# Designing a minibinder against a Lactuca major latex protein

The target is a Bet v I/Major latex protein domain-containing protein from Lactuca.

Target sequence: MALSGKLIGYIKISKKGDVFHDLFRHNPNEIAVISPDKIHACELVDGDRGTVGSLVHWHYSHEGKKKIDKAVIEAVNEENHMIVFNVVGGDLVDDKFKTMKVILHTEKKGDAQVITLTLEFEKLDTSVPYPTSFMDWFCHMLKDIDAHGKTE

Starting binder sequence: MIRLKDLSENQRKALEEYLAELNDKKVDILYVYVEDGWGVSESYVTDKKGDIWIWTLVIEKEDLLEVLN

Every structure and binding change described here is a computational prediction, not an experimental observation.

## Trial 1: N23I

If the binder's N23I variant were made, would it lose grip on the target?

Result: No, its predicted grip tightens. In the binder's first helix, Asn23 only grazes target Leu7 and Thr132. Isoleucine rests against target Tyr130 and hydrogen-bonds through its backbone to Thr132. A nonpolar side chain probably suits the aromatic neighbor better. This variant becomes the baseline, the design that subsequent trials modify and are compared with.

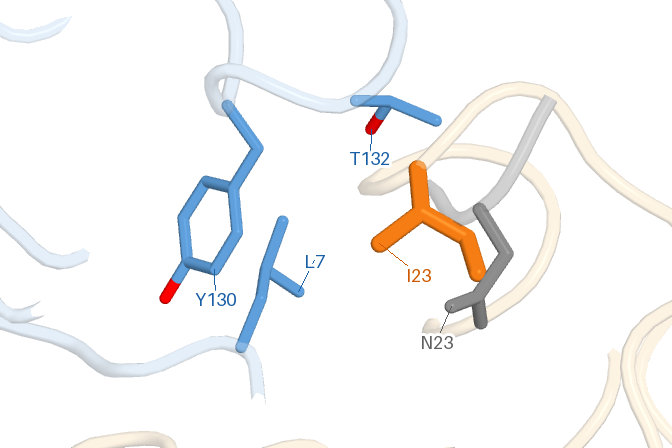
N23I beside target Leu7, Tyr130 and Thr132, with the old side chain gray, the new one orange and target residues blue. Each close-up shows one of several predicted models, with close polar atoms joined by dashes; a bond that most other predictions lack is treated as absent in the text.

## Trial 2: T56M

Does T56M help or hurt?

Result: It hurts predicted binding badly. Either residue pairs the binder's third strand with the backbone of target Ile8 and touches Ile8 and Tyr10. Only threonine hydrogen-bonds to Tyr10, so its hydroxyl, its compactness or both may matter.

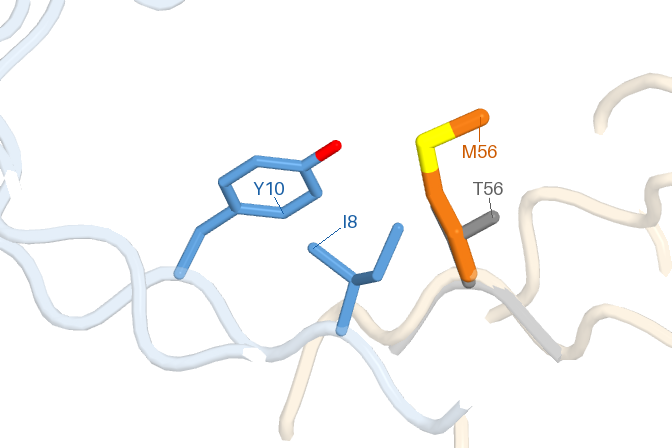
T56M beside target Ile8 and Tyr10.

## Trial 3: V58F

Gain, loss or no change from V58F?

Result: A large predicted loss. Binder Val58, also on the third strand, lies against target Lys6 and pairs with its backbone. Phenylalanine keeps both interactions, reaches target Ile8 and adds a backbone hydrogen bond to Tyr130. However, binder Thr56, Glu60 and Asp63 shed contacts, suggesting that the ring unsettles its neighbors.

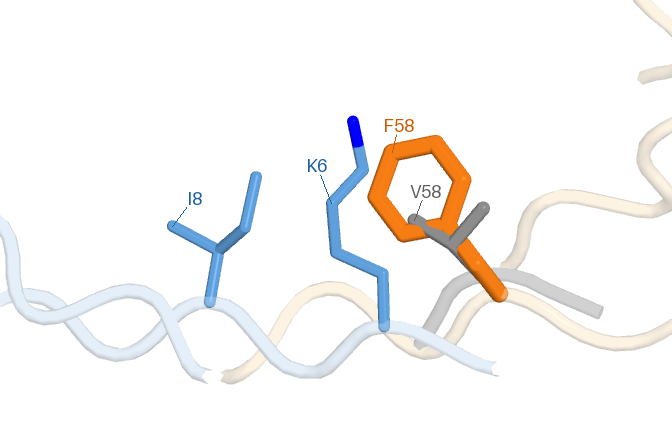
V58F beside target Lys6 and Ile8.

## Trial 4: V58W

Any binding penalty from V58W?

Result: Yes, a heavy predicted penalty. Tryptophan makes the same contacts as phenylalanine. Again, binder Thr56 stops packing against target Tyr10, and binder Glu60 loses its hydrogen bond to target Ser4. Bulk seems hard to accommodate here.

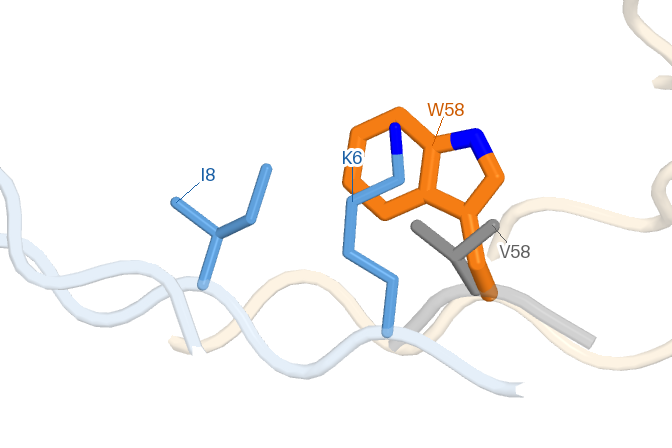
V58W beside target Lys6 and Ile8.

## Trial 5: L22I/I23F/W53Y

Would the L22I/I23F/W53Y variant lose grip on the target?

Result: No, its modelled grip stays about the same. Binder Ile22 still meets target Tyr130 and adds a backbone hydrogen bond to Thr132, while binder Phe23 shifts to target Leu7 and Thr132. On the third strand, binder Tyr53 reaches target Ile11 and hydrogen-bonds to His140. Binder Thr56 loses its bond to target Tyr10, so gains and losses may cancel. The baseline stays unchanged.

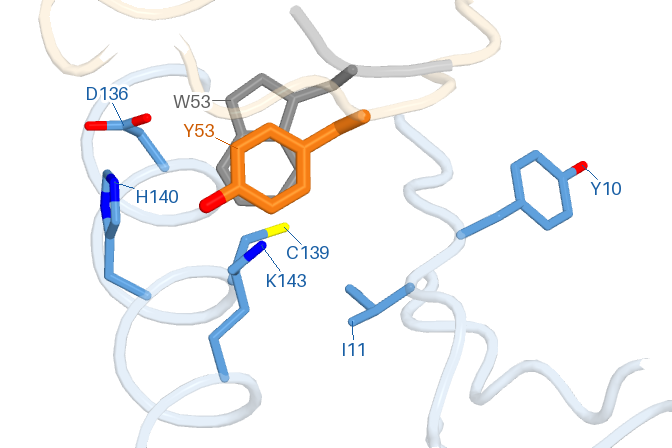
W53Y beside target Tyr10, Ile11, Asp136, Cys139, His140 and Lys143.

## Trial 6: W53F

Does W53F help or hurt?

Result: It hurts computed binding greatly. Both rings lie against Cys139, His140 and Lys143 on the target's helix, so these contacts do not explain the drop. Perhaps the site prefers a larger aromatic side chain that can donate a hydrogen bond, as tryptophan and tyrosine can.

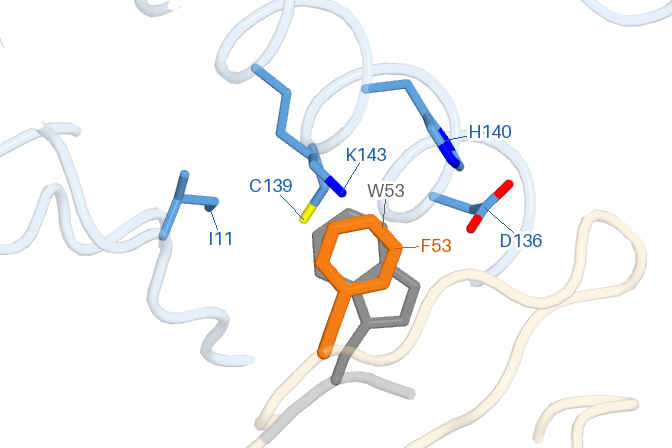
W53F beside target Ile11, Asp136, Cys139, His140 and Lys143.

## Trial 7: L22M

Gain, loss or no change from L22M?

Result: A steep loss in predicted affinity. Like leucine, methionine reaches from the binder's first helix to target Tyr130. Both are hydrophobic, so the difference may be shape, with a branched side chain fitting more firmly than a flexible, linear one.

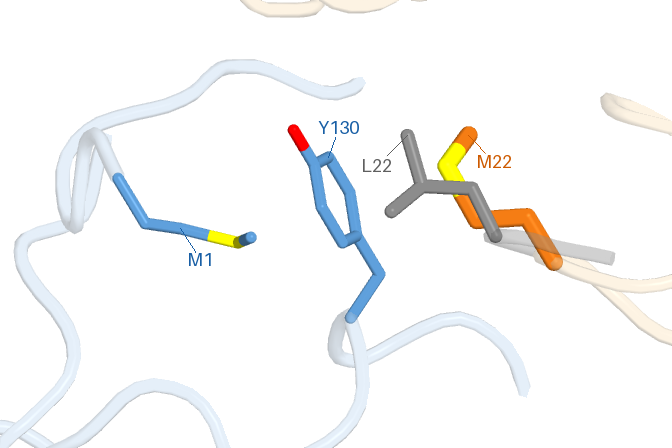
L22M beside target Met1 and Tyr130.

## Trial 8: W55T

Any binding penalty from W55T?

Result: Yes, a severe one is predicted. From the binder's third strand, Trp55 spans target strand residues Leu7 and Gly9 and helix residues Thr132, Met135 and Asp136. The variant cannot be placed reliably, so its contacts are unknown. Threonine is probably too small to fill that space.

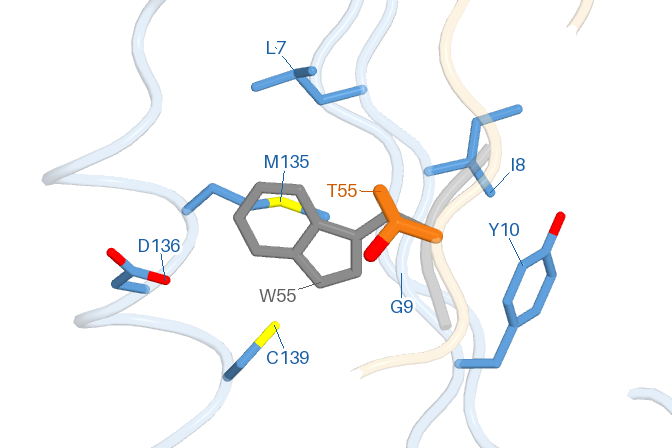
W55T overlaid on the baseline's pose, beside target Leu7, Ile8, Gly9, Tyr10, Met135, Asp136 and Cys139.

## Trial 9: L22Q

If the L22Q variant were made, would it lose grip?

Result: Yes, its predicted grip loosens sharply. Glutamine still touches target Tyr130, but its polar amide is probably a poorer partner for the ring than leucine's branched hydrocarbon.

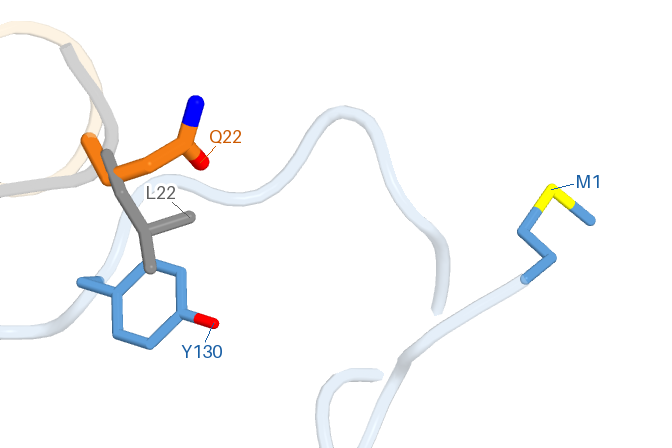
L22Q beside target Met1 and Tyr130.

## Trial 10: L22R

Does L22R help or hurt?

Result: It hurts modelled binding badly. Arginine also keeps contact with target Tyr130, while binder Asp63 lets go of target Ala2. Long, flexible replacements for leucine have now fared poorly whether nonpolar, polar or charged, which points toward shape.

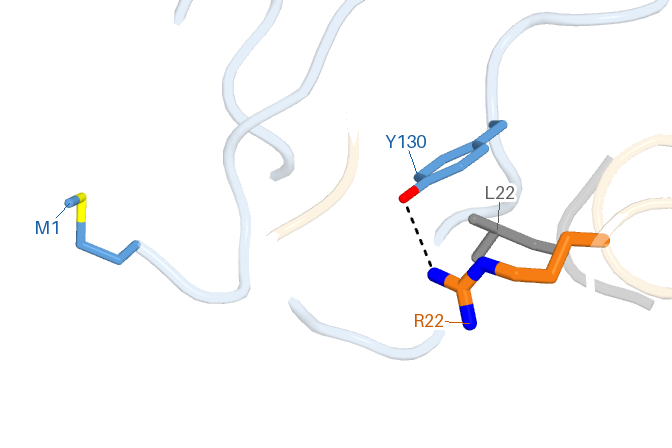
L22R beside target Met1 and Tyr130.

## Trial 11: E42D/T56I/I59V

Gain, loss or no change from E42D/T56I/I59V?

Result: A large computed loss. Before and after mutation, binder position 42, on the second strand, makes no lasting target contact, and position 59 only brushes target Tyr130. Binder Ile56 preserves strand pairing and packing but lacks the hydroxyl that bonds to target Tyr10. That echoes T56M, although no single mutation can be blamed here.

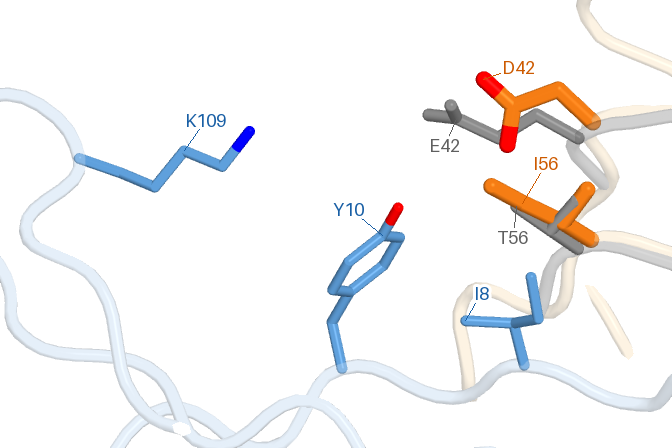
T56I/E42D with target Ile8, Tyr10 and Lys109.

## Trial 12: E60F

Any binding penalty from E60F?

Result: Yes, a large predicted penalty. Late in the third strand, binder Glu60 touches target Ala2 and hydrogen-bonds to the backbone of Ser4. Phenylalanine keeps only the Ala2 contact, and binder Asp63 loses its hold on that alanine. A bulky ring may fit poorly beside the target's N-terminus.

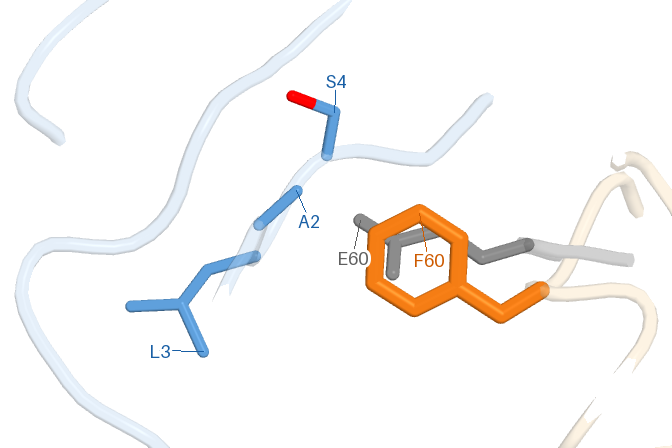
E60F beside target Ala2, Leu3 and Ser4.

## Trial 13: D63F

Would the D63F variant lose grip on the target?

Result: Yes, its grip is expected to loosen greatly. Asp63, in the binder's second helix, touches target Ala2 and hydrogen-bonds to its backbone. Phenylalanine cannot replace that bond and finds no stable contact, probably leaving the target's N-terminus less well anchored.

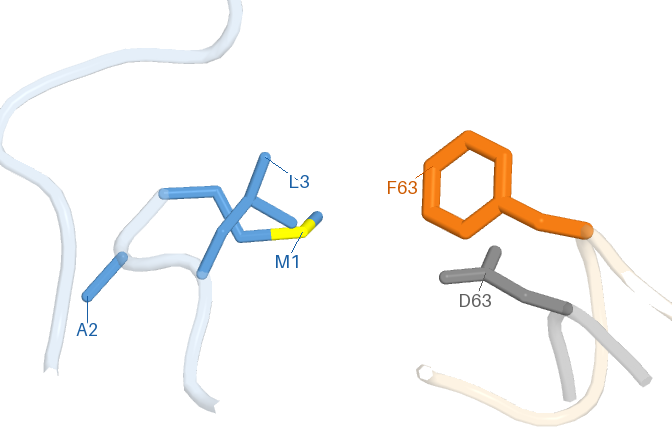
D63F with target Met1, Ala2 and Leu3.

## Trial 14: V58Y

Does V58Y help or hurt?

Result: It hurts predicted binding severely. Like the other aromatics here, tyrosine retains target Lys6 and adds contacts with Ile8 and Tyr130, while binder Asp63 stops packing against target Ala2. All three rings fare poorly despite reaching further, suggesting a size limit.

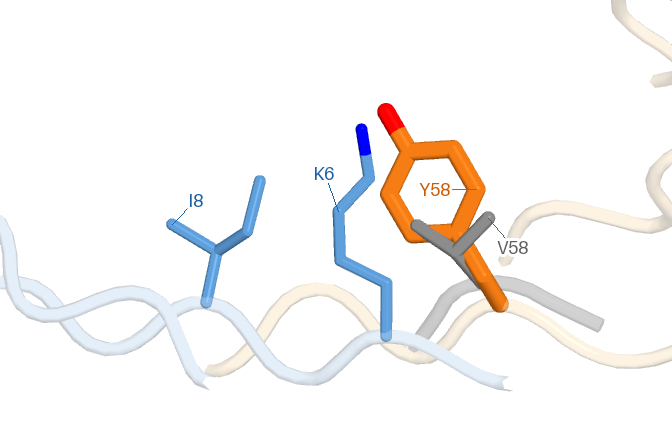
V58Y beside target Lys6 and Ile8.

## Trial 15: L57I

Gain, loss or no change from L57I?

Result: A predicted gain. Binder Leu57 only skims target Lys6 and Leu7, whereas isoleucine settles against Leu7. Its beta-branching may also steady the third strand. Elsewhere, binder Asp47 no longer sits close to the similarly charged target Asp136. L57I joins N23I in the baseline.

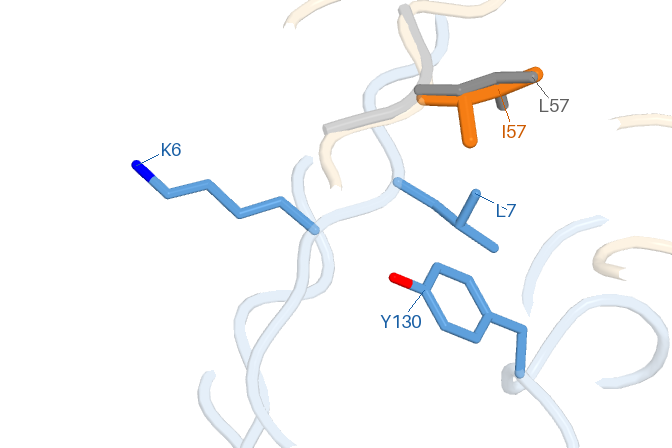
L57I beside target Lys6, Leu7 and Tyr130.

## Trial 16: K25M/V40Y/E60P

Any binding penalty from K25M/V40Y/E60P?

Result: None; the prediction is a bonus. In a binder loop, Met25 keeps lysine's contact with target Thr132 but gives up the salt bridge to Asp136. On the second strand, binder Tyr40 lightly brushes target Lys6 and Ile8, where valine had no lasting contact.

Binder Pro60 stays against target Ala2 without bonding to Ser4, so losing that bond is unlikely to explain E60F fully. Proline may instead stiffen the backbone usefully. The credit cannot be divided, and all three mutations enter the baseline.

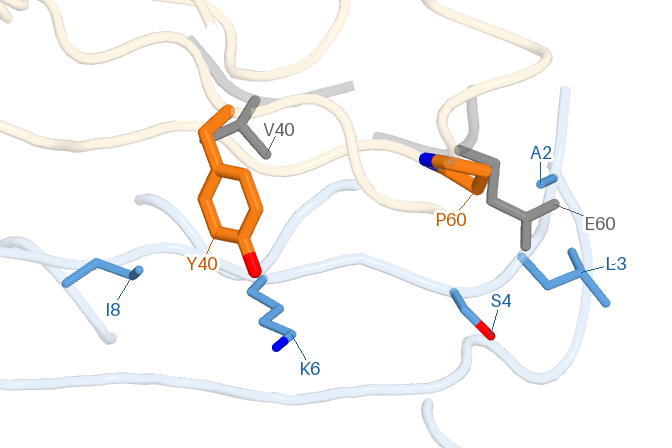
E60P/V40Y with target Ala2, Leu3, Ser4, Lys6 and Ile8.

## Trial 17: I57K

If the I57K variant were made, would it lose grip?

Result: Yes, its computed grip loosens drastically. Lysine still touches target Leu7, but binder Trp38 loses target Gly5 and Lys6, and binder Trp53 loses target Ile11. A flexible, charged side chain probably suits this nonpolar spot poorly.

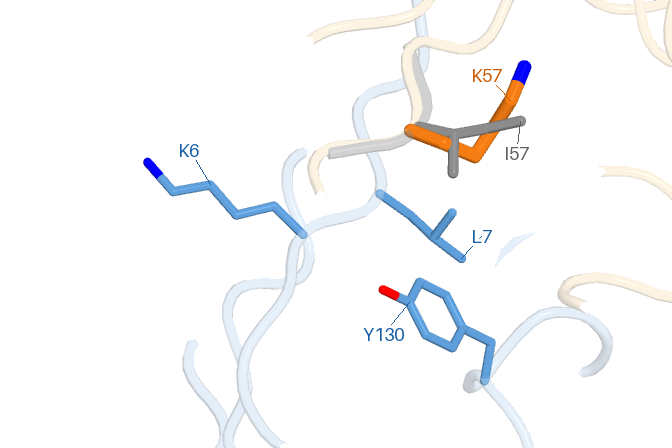
I57K beside target Lys6, Leu7 and Tyr130.

## The resulting design

The best design overall carries N23I/K25M/V40Y/L57I/E60P. It is predicted to bind far better than the start, with a confidently modelled interface.

Final binder sequence: MIRLKDLSENQRKALEEYLAELIDMKVDILYVYVEDGWGYSESYVTDKKGDIWIWTIVIPKEDLLEVLN

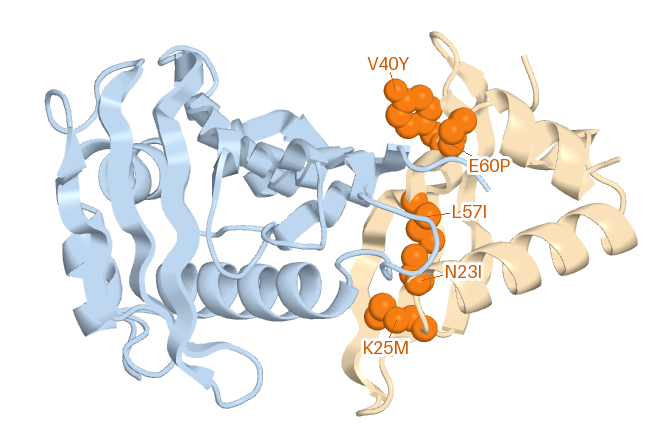
The final complex, with the target pale blue, the binder pale orange and side chains that differ from the start as orange spheres.

## What does this target want from a binder?

The predictions favor a binder strand that pairs with the backbones of target Lys6, Ile8 and Tyr10. Along it, large aromatics, binder Trp53 and Trp55, reach the target's helix. Compact, beta-branched residues follow: Thr56 offers a hydroxyl to target Tyr10, Ile57 meets target Leu7, and Val58 lies against target Lys6.

Around that strand, they favor branched hydrophobics at binder positions 22 and 23 against target Tyr130, and a hydrogen-bond acceptor, binder Asp63, for the backbone of target Ala2. Binder Met25, Tyr40 and Pro60 are supported only as a set.

In the binder, the predictions argue against long, flexible side chains at 22, phenylalanine at 53, 60 or 63, a small residue at 55, a larger nonpolar one at 56, lysine at 57 and aromatic rings at 58.